The starting design is a nanobody that sits across the β-strands of a HEPN domain-containing protein from Oxalobacteraceae. Every structure and outcome described here is computed, and none has been confirmed by experiment.

Target sequence: MQSHYETYKGWSVSVQVSAHLSCIDIDRELPDYMPRVYVTEHFPGGFRDREVIDGHSYPTTEACIAHGLQTAREYIDRQTGEKKPTKH

Starting nanobody: QVQLQESGGGLVQAGGSLRLSCAASGYTISNRPMGWYRQAPGKEREFVAAILRFGFLHYADSVKGRFTISRDNAKNTVYLQMNSLKPEDTAVYYCAANEGVNSDKIYWGQGTQVTVSS

Structure prediction before any mutation:
Amino acid sequence: MQSHYETYKGWSVSVQVSAHLSCIDIDRELPDYMPRVYVTEHFPGGFRDREVIDGHSYPTTEACIAHGLQTAREYIDRQTGEKKPTKH
Amino acid sequence: QVQLQESGGGLVQAGGSLRLSCAASGYTISNRPMGWYRQAPGKEREFVAAILRFGFLHYADSVKGRFTISRDNAKNTVYLQMNSLKPEDTAVYYCAANEGVNSDKIYWGQGTQVTVSS
């Protein structure tokens, strides 16, 4: 099972490929791959584990990983780029 | 009830090694984020290491290359192998688990003391 790990803006990003036959999308002739995406925010008082839903399938494992990572980074950017100054 | 119980702490000379254990009950650790944190006297608790989904590992820069986190799903236990210990590693070490994905609740162990003498 193909998977990928990276850190992004201090968050851990964990992506694993899930292989499916797309019975709902009958015009596809190849296996569909959907990313399982988890992001983990680390801080001194603990960590938050979040599942990020991509919602799309892709024709190759490489595309699946790439889009899962993009979705995770966009999620993290929304959490950090839209964040008001926060007390801890 | 969820319980995390740390063990394996003690007194060790600088350069030595210790292995910490965190036995979980009432909580299945497989494929879930688990972490080690530490708190030295007069300091804030800090992150040490985490084992994440799909077997990925994350370490604080200060311990990278010296500490190894692992887990044994059959024993429902997380480990922290600490090598090349330094006096700066002296702290109470805590095992932590998140209640679940999308939850803010953290379960903590009671802590185990690690003391590294020069």

Residues are numbered sequentially along each chain, not by an antibody scheme. The binder's CDR2 lies over strands bearing the target's Y5, S14, Y38 and T40. CDR3 runs alongside the target's F47 to E51, pairing backbone to backbone with D49, while the framework residues Y37 and W108 meet the target around G46. Salt bridges link the binder's R53 to the target's D49, and the binder's D104 to the target's R48 and R50. This design is the initial baseline.

The first variant combines N to Q at position 31, F to Y at position 54 and N to E at position 102. In CDR1, N31 only grazes the target's R36. F54 in CDR2 covers the target's S14, V15, Q16, R36 and Y38, and N102 in CDR3 makes the backbone pairing with D49. The calculation strongly disfavors the set. It yields no reliable pose, so there are no contacts to show which swap is responsible.

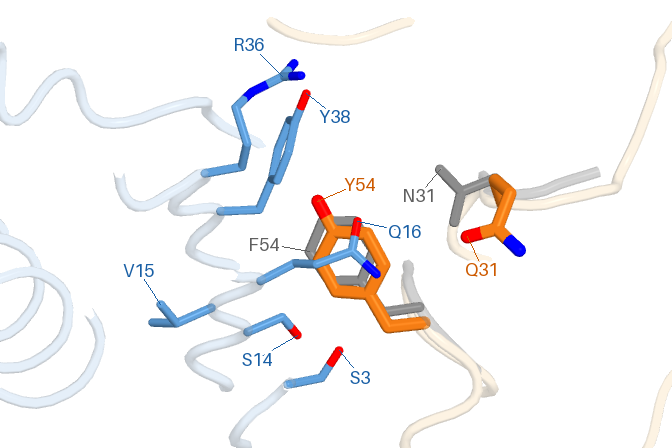
F to Y at position 54 and N to Q at position 31 near the target's S14, Q16, R36 and Y38, with old side chains gray, new ones orange and target residues blue. In every panel, a dashed line is a polar contact in that particular model; the text goes by what most predictions agree on, which may be fewer bonds.

Next come F to V at position 56 and H to N at position 58, both in CDR2. F56 lies against the target's S3, H4, Y5 and S14, while H58 hydrogen-bonds to Y5 and leans on H42. The pair is predicted to be very damaging. Again the binder finds no convincing placement, perhaps because both rings beside the target's Y5 are removed at once.

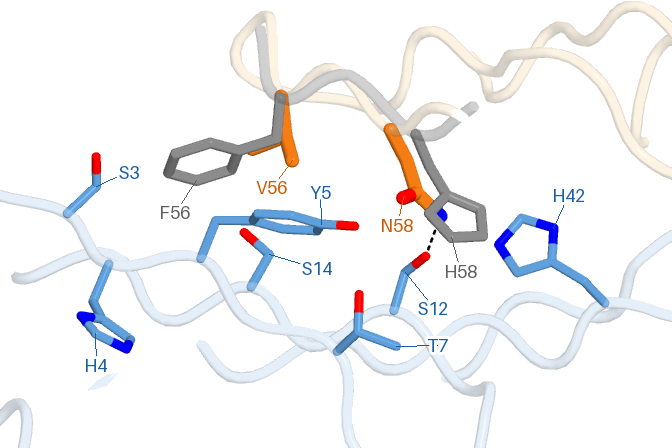
H to N at position 58 and F to V at position 56, with the target's S3, H4, Y5, S14 and H42.

A single swap in CDR3, G to K at position 100, replaces a glycine that just brushes the target's D49. This is expected to help, and K100 joins the baseline. The lysine makes no lasting contact with the target, and the binder's N98 loses its hydrogen bond to the backbone of the target's F47, so the contacts do not explain the gain. A less flexible loop is one possibility.

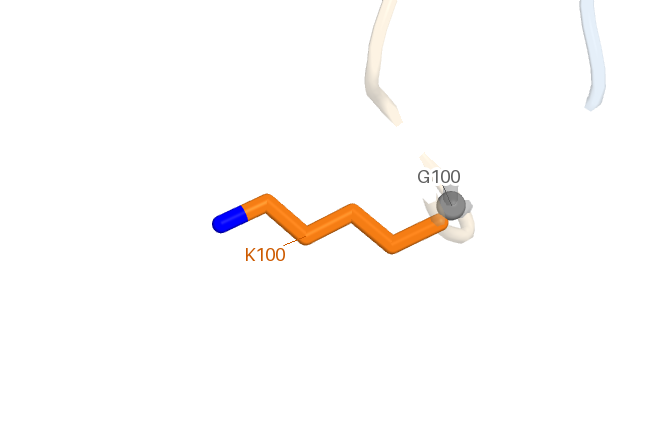
G to K at position 100, with no target residue near enough to draw.

The following variant pairs P to A at position 33 with F to L at position 56. P33 in CDR1 rests on the target's F47 and D49, and F56 occupies the patch around the target's Y5. The predicted effect is sharply negative. No dependable pose emerges; both swaps trim hydrophobic surface, but their shares cannot be separated.

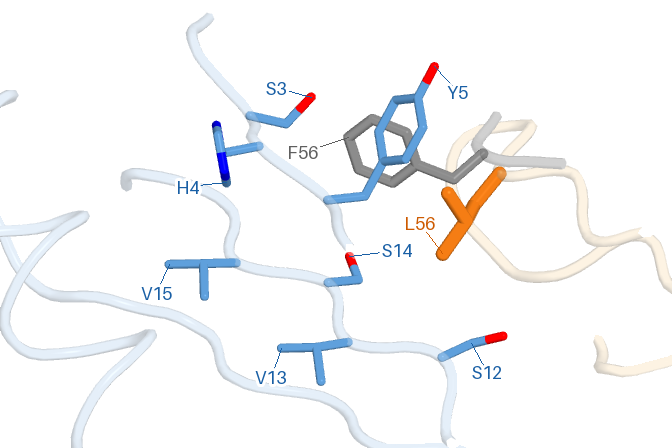
F to L at position 56 beside the target's S3, H4, Y5 and S14.

Two CDR2 neighbors then change, L to I at position 52 and R to V at position 53. L52 sits on the target's Y5 and T40, and R53 lies against Y38 while forming its salt bridge with D49. Together they are expected to hurt badly. I52 keeps the target's Y5 but misses T40, and V53 keeps Y38 but has no charge to offer. The binder's R32 takes over the bridge to D49, apparently without making up for these losses.

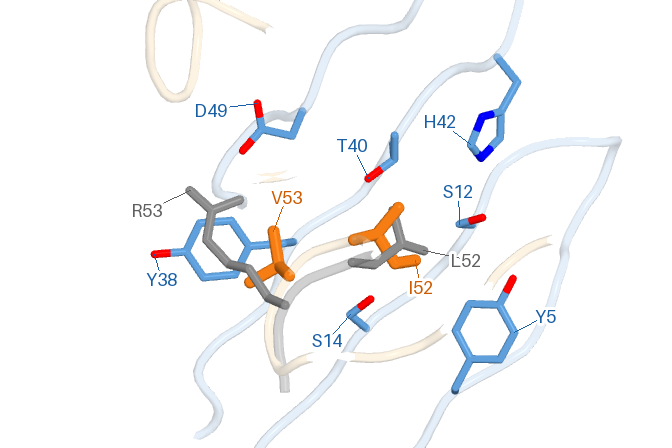
L to I at position 52 and R to V at position 53, with the target's Y5, Y38, T40 and D49.

Another variant carries F to G at position 54 and F to W at position 56, changing the phenylalanines that between them span the target from S3 to Y38. It is predicted to be highly harmful. G54 scarcely reaches the target's Q16, W56 holds only Y5, and the binder's L52 slips off T40. The binder's N31 gains a hydrogen bond to Q16, but the lost packing probably matters more.

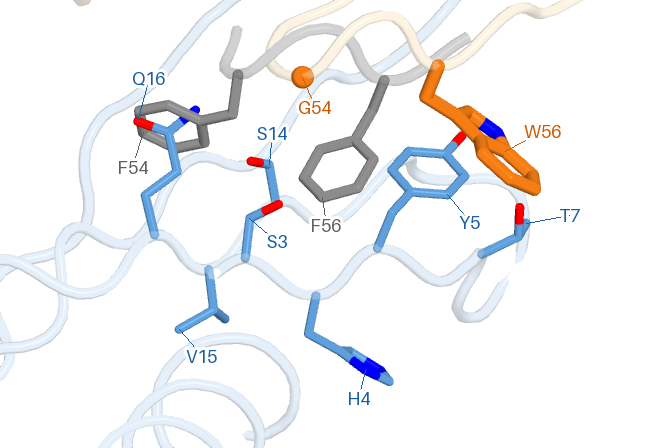
F to W at position 56 and F to G at position 54, near the target's Y5, S14 and Q16.

With L to F at position 52 and F to L at position 56, the two side chains flanking the target's Y5 trade identities. The calculation heavily disfavors the exchange. F52 meets the target's S12 and T40, L56 only skims the surface, and the binder's F54 shifts toward Y5, leaving V15, R36 and Y38. The composition is unchanged, which suggests that the placement of each shape matters.

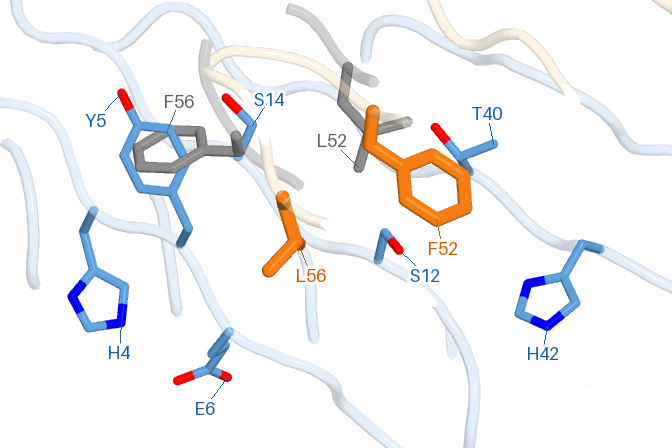
F to L at position 56 and L to F at position 52, with the target's Y5, S12, S14 and T40.

The next pair is P to L at position 33 and F to L at position 54. The proline contacts the target's F47 and D49, and the phenylalanine stretches from S14 across to Y38. This combination is predicted to be advantageous, and both leucines enter the baseline. L33 adds the target's T40 and R48, while L54 retains S14, Q16 and Y38. In the framework, Y37 gains hydrogen bonds to the backbone of the target's F43 and F47, and E44 meets the target's P44. A longer side chain at 33 plausibly fills spare room, though neither swap is tested alone.

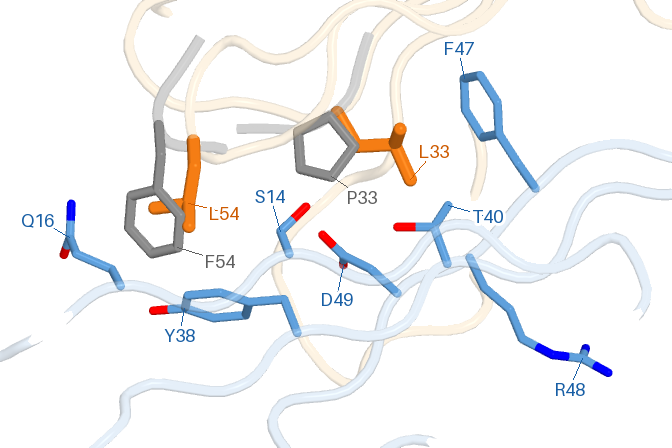
F to L at position 54 and P to L at position 33, with the target's S14, Q16, Y38, T40, F47 and D49.

At the end of CDR1, G to W at position 35 replaces a glycine that barely meets the target's F47. The swap is expected to hurt a great deal. W35 does press against the target's G46 and F47, but the binder's Y37 loses its packing on P44 and G46 and its hydrogen bond to the F47 backbone. The indole seems to crowd out an existing fit.

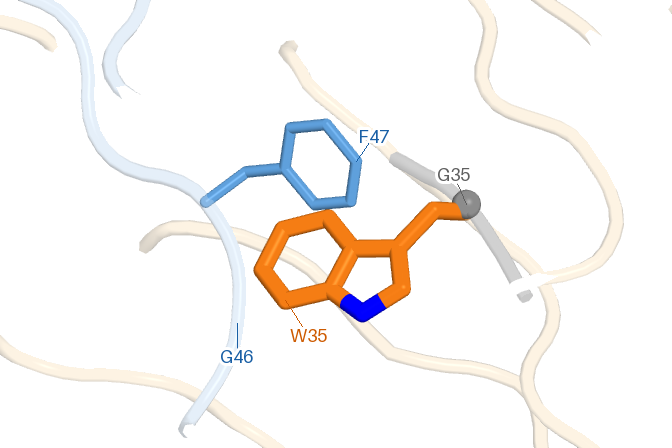
G to W at position 35 beside the target's G46 and F47.

One variant then alters all three CDRs: R to K at position 32, H to E at position 58 and I to L at position 106. R32 has no persistent target contact, H58 engages the target's Y5 and H42, and I106 lies on G46 and F47. The predicted effect is positive, and all three pass into the baseline. E58 hydrogen-bonds to the target's Y5, S12 and H42, whereas K32 and L106 behave like their predecessors. The binder's L54 picks up V15, although its Y37 and E44 give up contacts with the target's F43 and P44. A carboxylate accepting hydrogen bonds from clustered polar side chains is the likeliest explanation, but it is not isolated.

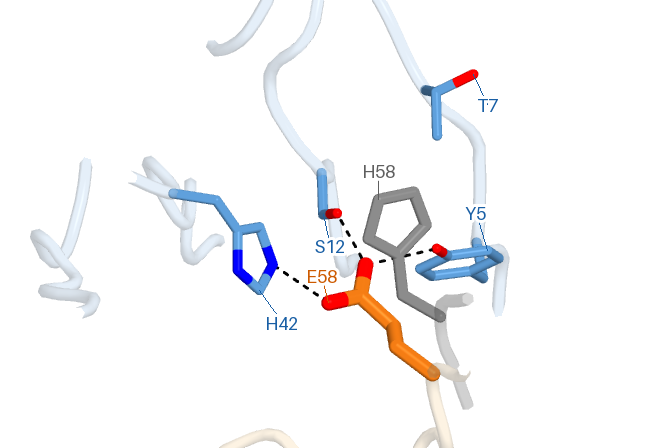
H to E at position 58 among the target's Y5, T7, S12 and H42.

A further set comprises A to L at position 50, L to H at position 52 and N to Q at position 98. A50 touches the target's F47, L52 spans Y5 and T40, and N98 sits loosely by F47 to D49. These are predicted to be severely damaging. L50 reaches the target's H42 and Q98 hydrogen-bonds to the D49 backbone, yet the binder's L33 loses T40 and R48, and its A96 loses the target's F47. Added bulk may unsettle the packing, or the polar H52 may be a poor substitute despite keeping the same neighbors.

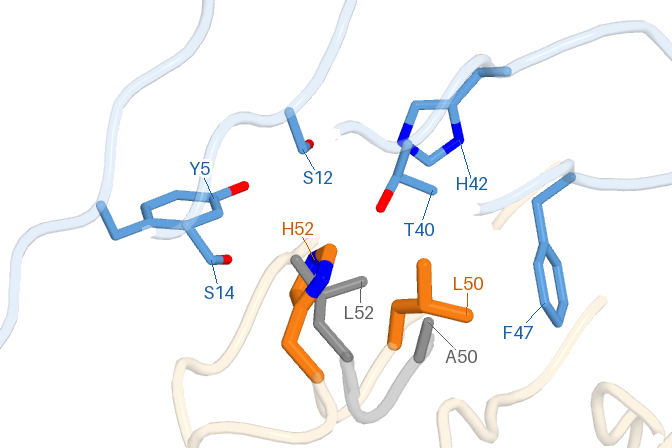
L to H at position 52 and A to L at position 50, with the target's Y5, T40, H42 and F47.

Then F to M at position 56 accompanies V to W at position 101. F56 still covers the patch around the target's Y5, and V101 in CDR3 nestles among Y38, D49, R50 and E51. The variant is strongly disfavored by the calculation. M56 retains just the target's Y5, W101 just Y38 and R50, and the binder's A50 and A96 come off the target's F47. Neither replacement appears to match the shape of its site.

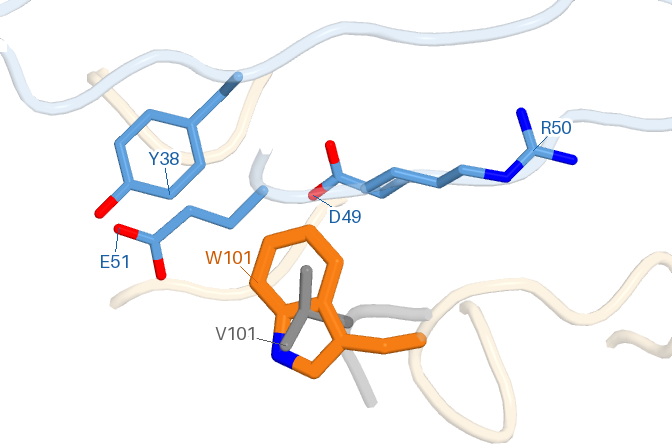
V to W at position 101, with the target's Y38, D49, R50 and E51.

On its own, F to I at position 56 changes the residue lying on the target's S3, H4, Y5 and S14. It is predicted to be harmful. I56 contacts only Y5, and the binder's L54 loses V15. Hydrophobicity alone seems insufficient here, with a phenyl ring better sized and shaped for the surface.

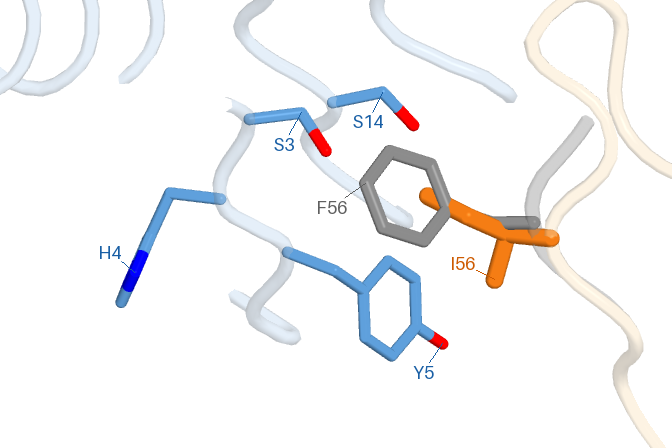
F to I at position 56, with the target's S3, H4, Y5 and S14.

L to H at position 52 is also tried alone, replacing the leucine between the target's Y5 and T40. The predicted effect is large and negative. H52 keeps only T40, and the binder's L33, A50 and L54 each lose packing, despite new contacts with the target's H42 and P44. A polar ring probably fits badly amid this cluster of side chains, and it could account for much of the loss in the earlier variant carrying it.

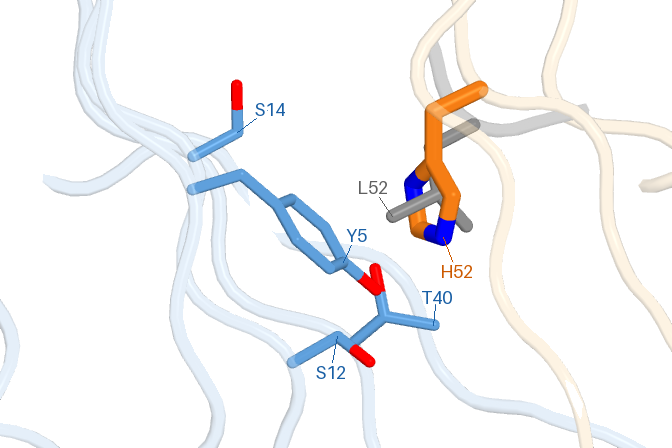
L to H at position 52, near the target's Y5, S12, S14 and T40.

Another combination is E to Q at position 58, V to Y at position 101 and S to Y at position 103. E58 bonds to the target's Y5, S12 and H42, V101 sits between Y38 and R50, and S103 lightly touches R48 to R50. It is expected to hurt substantially. With no trustworthy pose, the lost charge cannot be distinguished from the added bulk in CDR3.

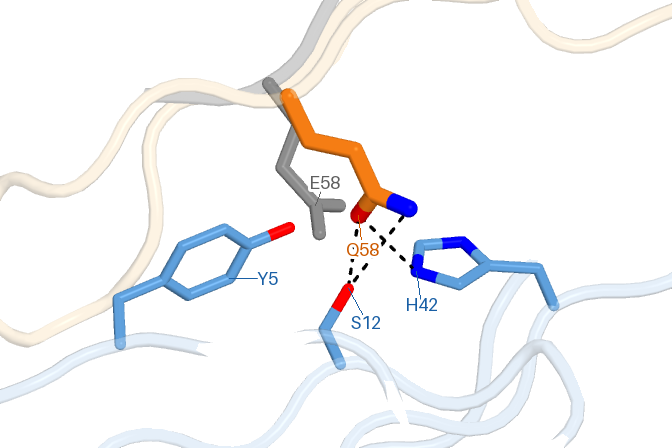
E to Q at position 58, with the target's Y5, S12 and H42.

The same glutamate and serine change in E to P at position 58 and S to G at position 103. The calculation disfavors this pair. P58 hardly touches the target's Y5, S12 and H42, while G103 gains a backbone hydrogen bond to R50 and the binder's Y37 regains one to F43. Proline cannot make the glutamate's side-chain hydrogen bonds, which is the probable cost.

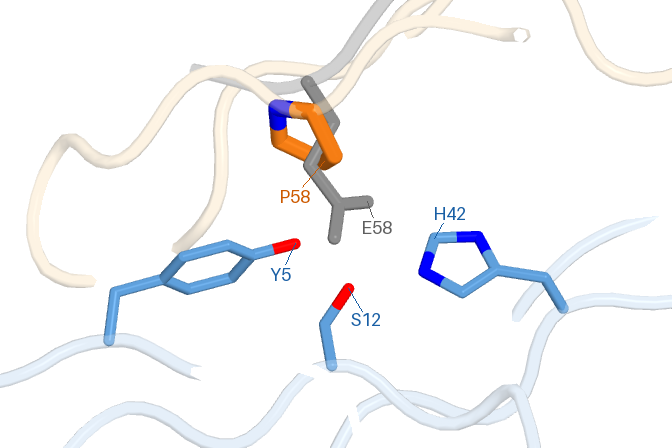
E to P at position 58 beside the target's Y5, S12 and H42.

The best design overall therefore carries K32, L33, L54, E58, K100 and L106. It has a confidently modelled interface and is strongly favored over the start by the calculation.

Final nanobody: QVQLQESGGGLVQAGGSLRLSCAASGYTISNKLMGWYRQAPGKEREFVAAILRLGFLEYADSVKGRFTISRDNAKNTVYLQMNSLKPEDTAVYYCAANEKVNSDKLYWGQGTQVTVSS

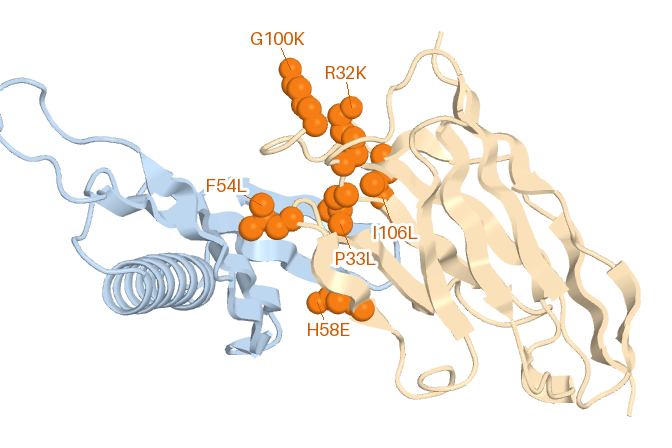
The final complex, with the target pale blue, the binder pale orange and side chains that differ from the start as orange spheres.

For this target, the predictions favor a closely fitted CDR2: leucine at 52 against the target's Y5 and T40, phenylalanine at 56 over S3 to Y5, and glutamate at 58 bonding to Y5, S12 and H42. Leucines at binder positions 33 and 54 suit the surfaces around the target's F47 and Y38 respectively, though they and E58 are supported only in combinations. Lysine at 100 is favored without an evident contact. The best design also keeps the binder's Y37 on the target's G46, a compact V101, the backbone pairing of N102, and salt bridges from R53 to the target's D49 and from D104 to its R48 and R50. The clearest things to avoid are a bulky residue at 35, histidine at 52 and isoleucine in place of the ring at 56. Large aromatics at 101 and the removal of R53 or E58 also appear only in disfavored variants, though always alongside other swaps.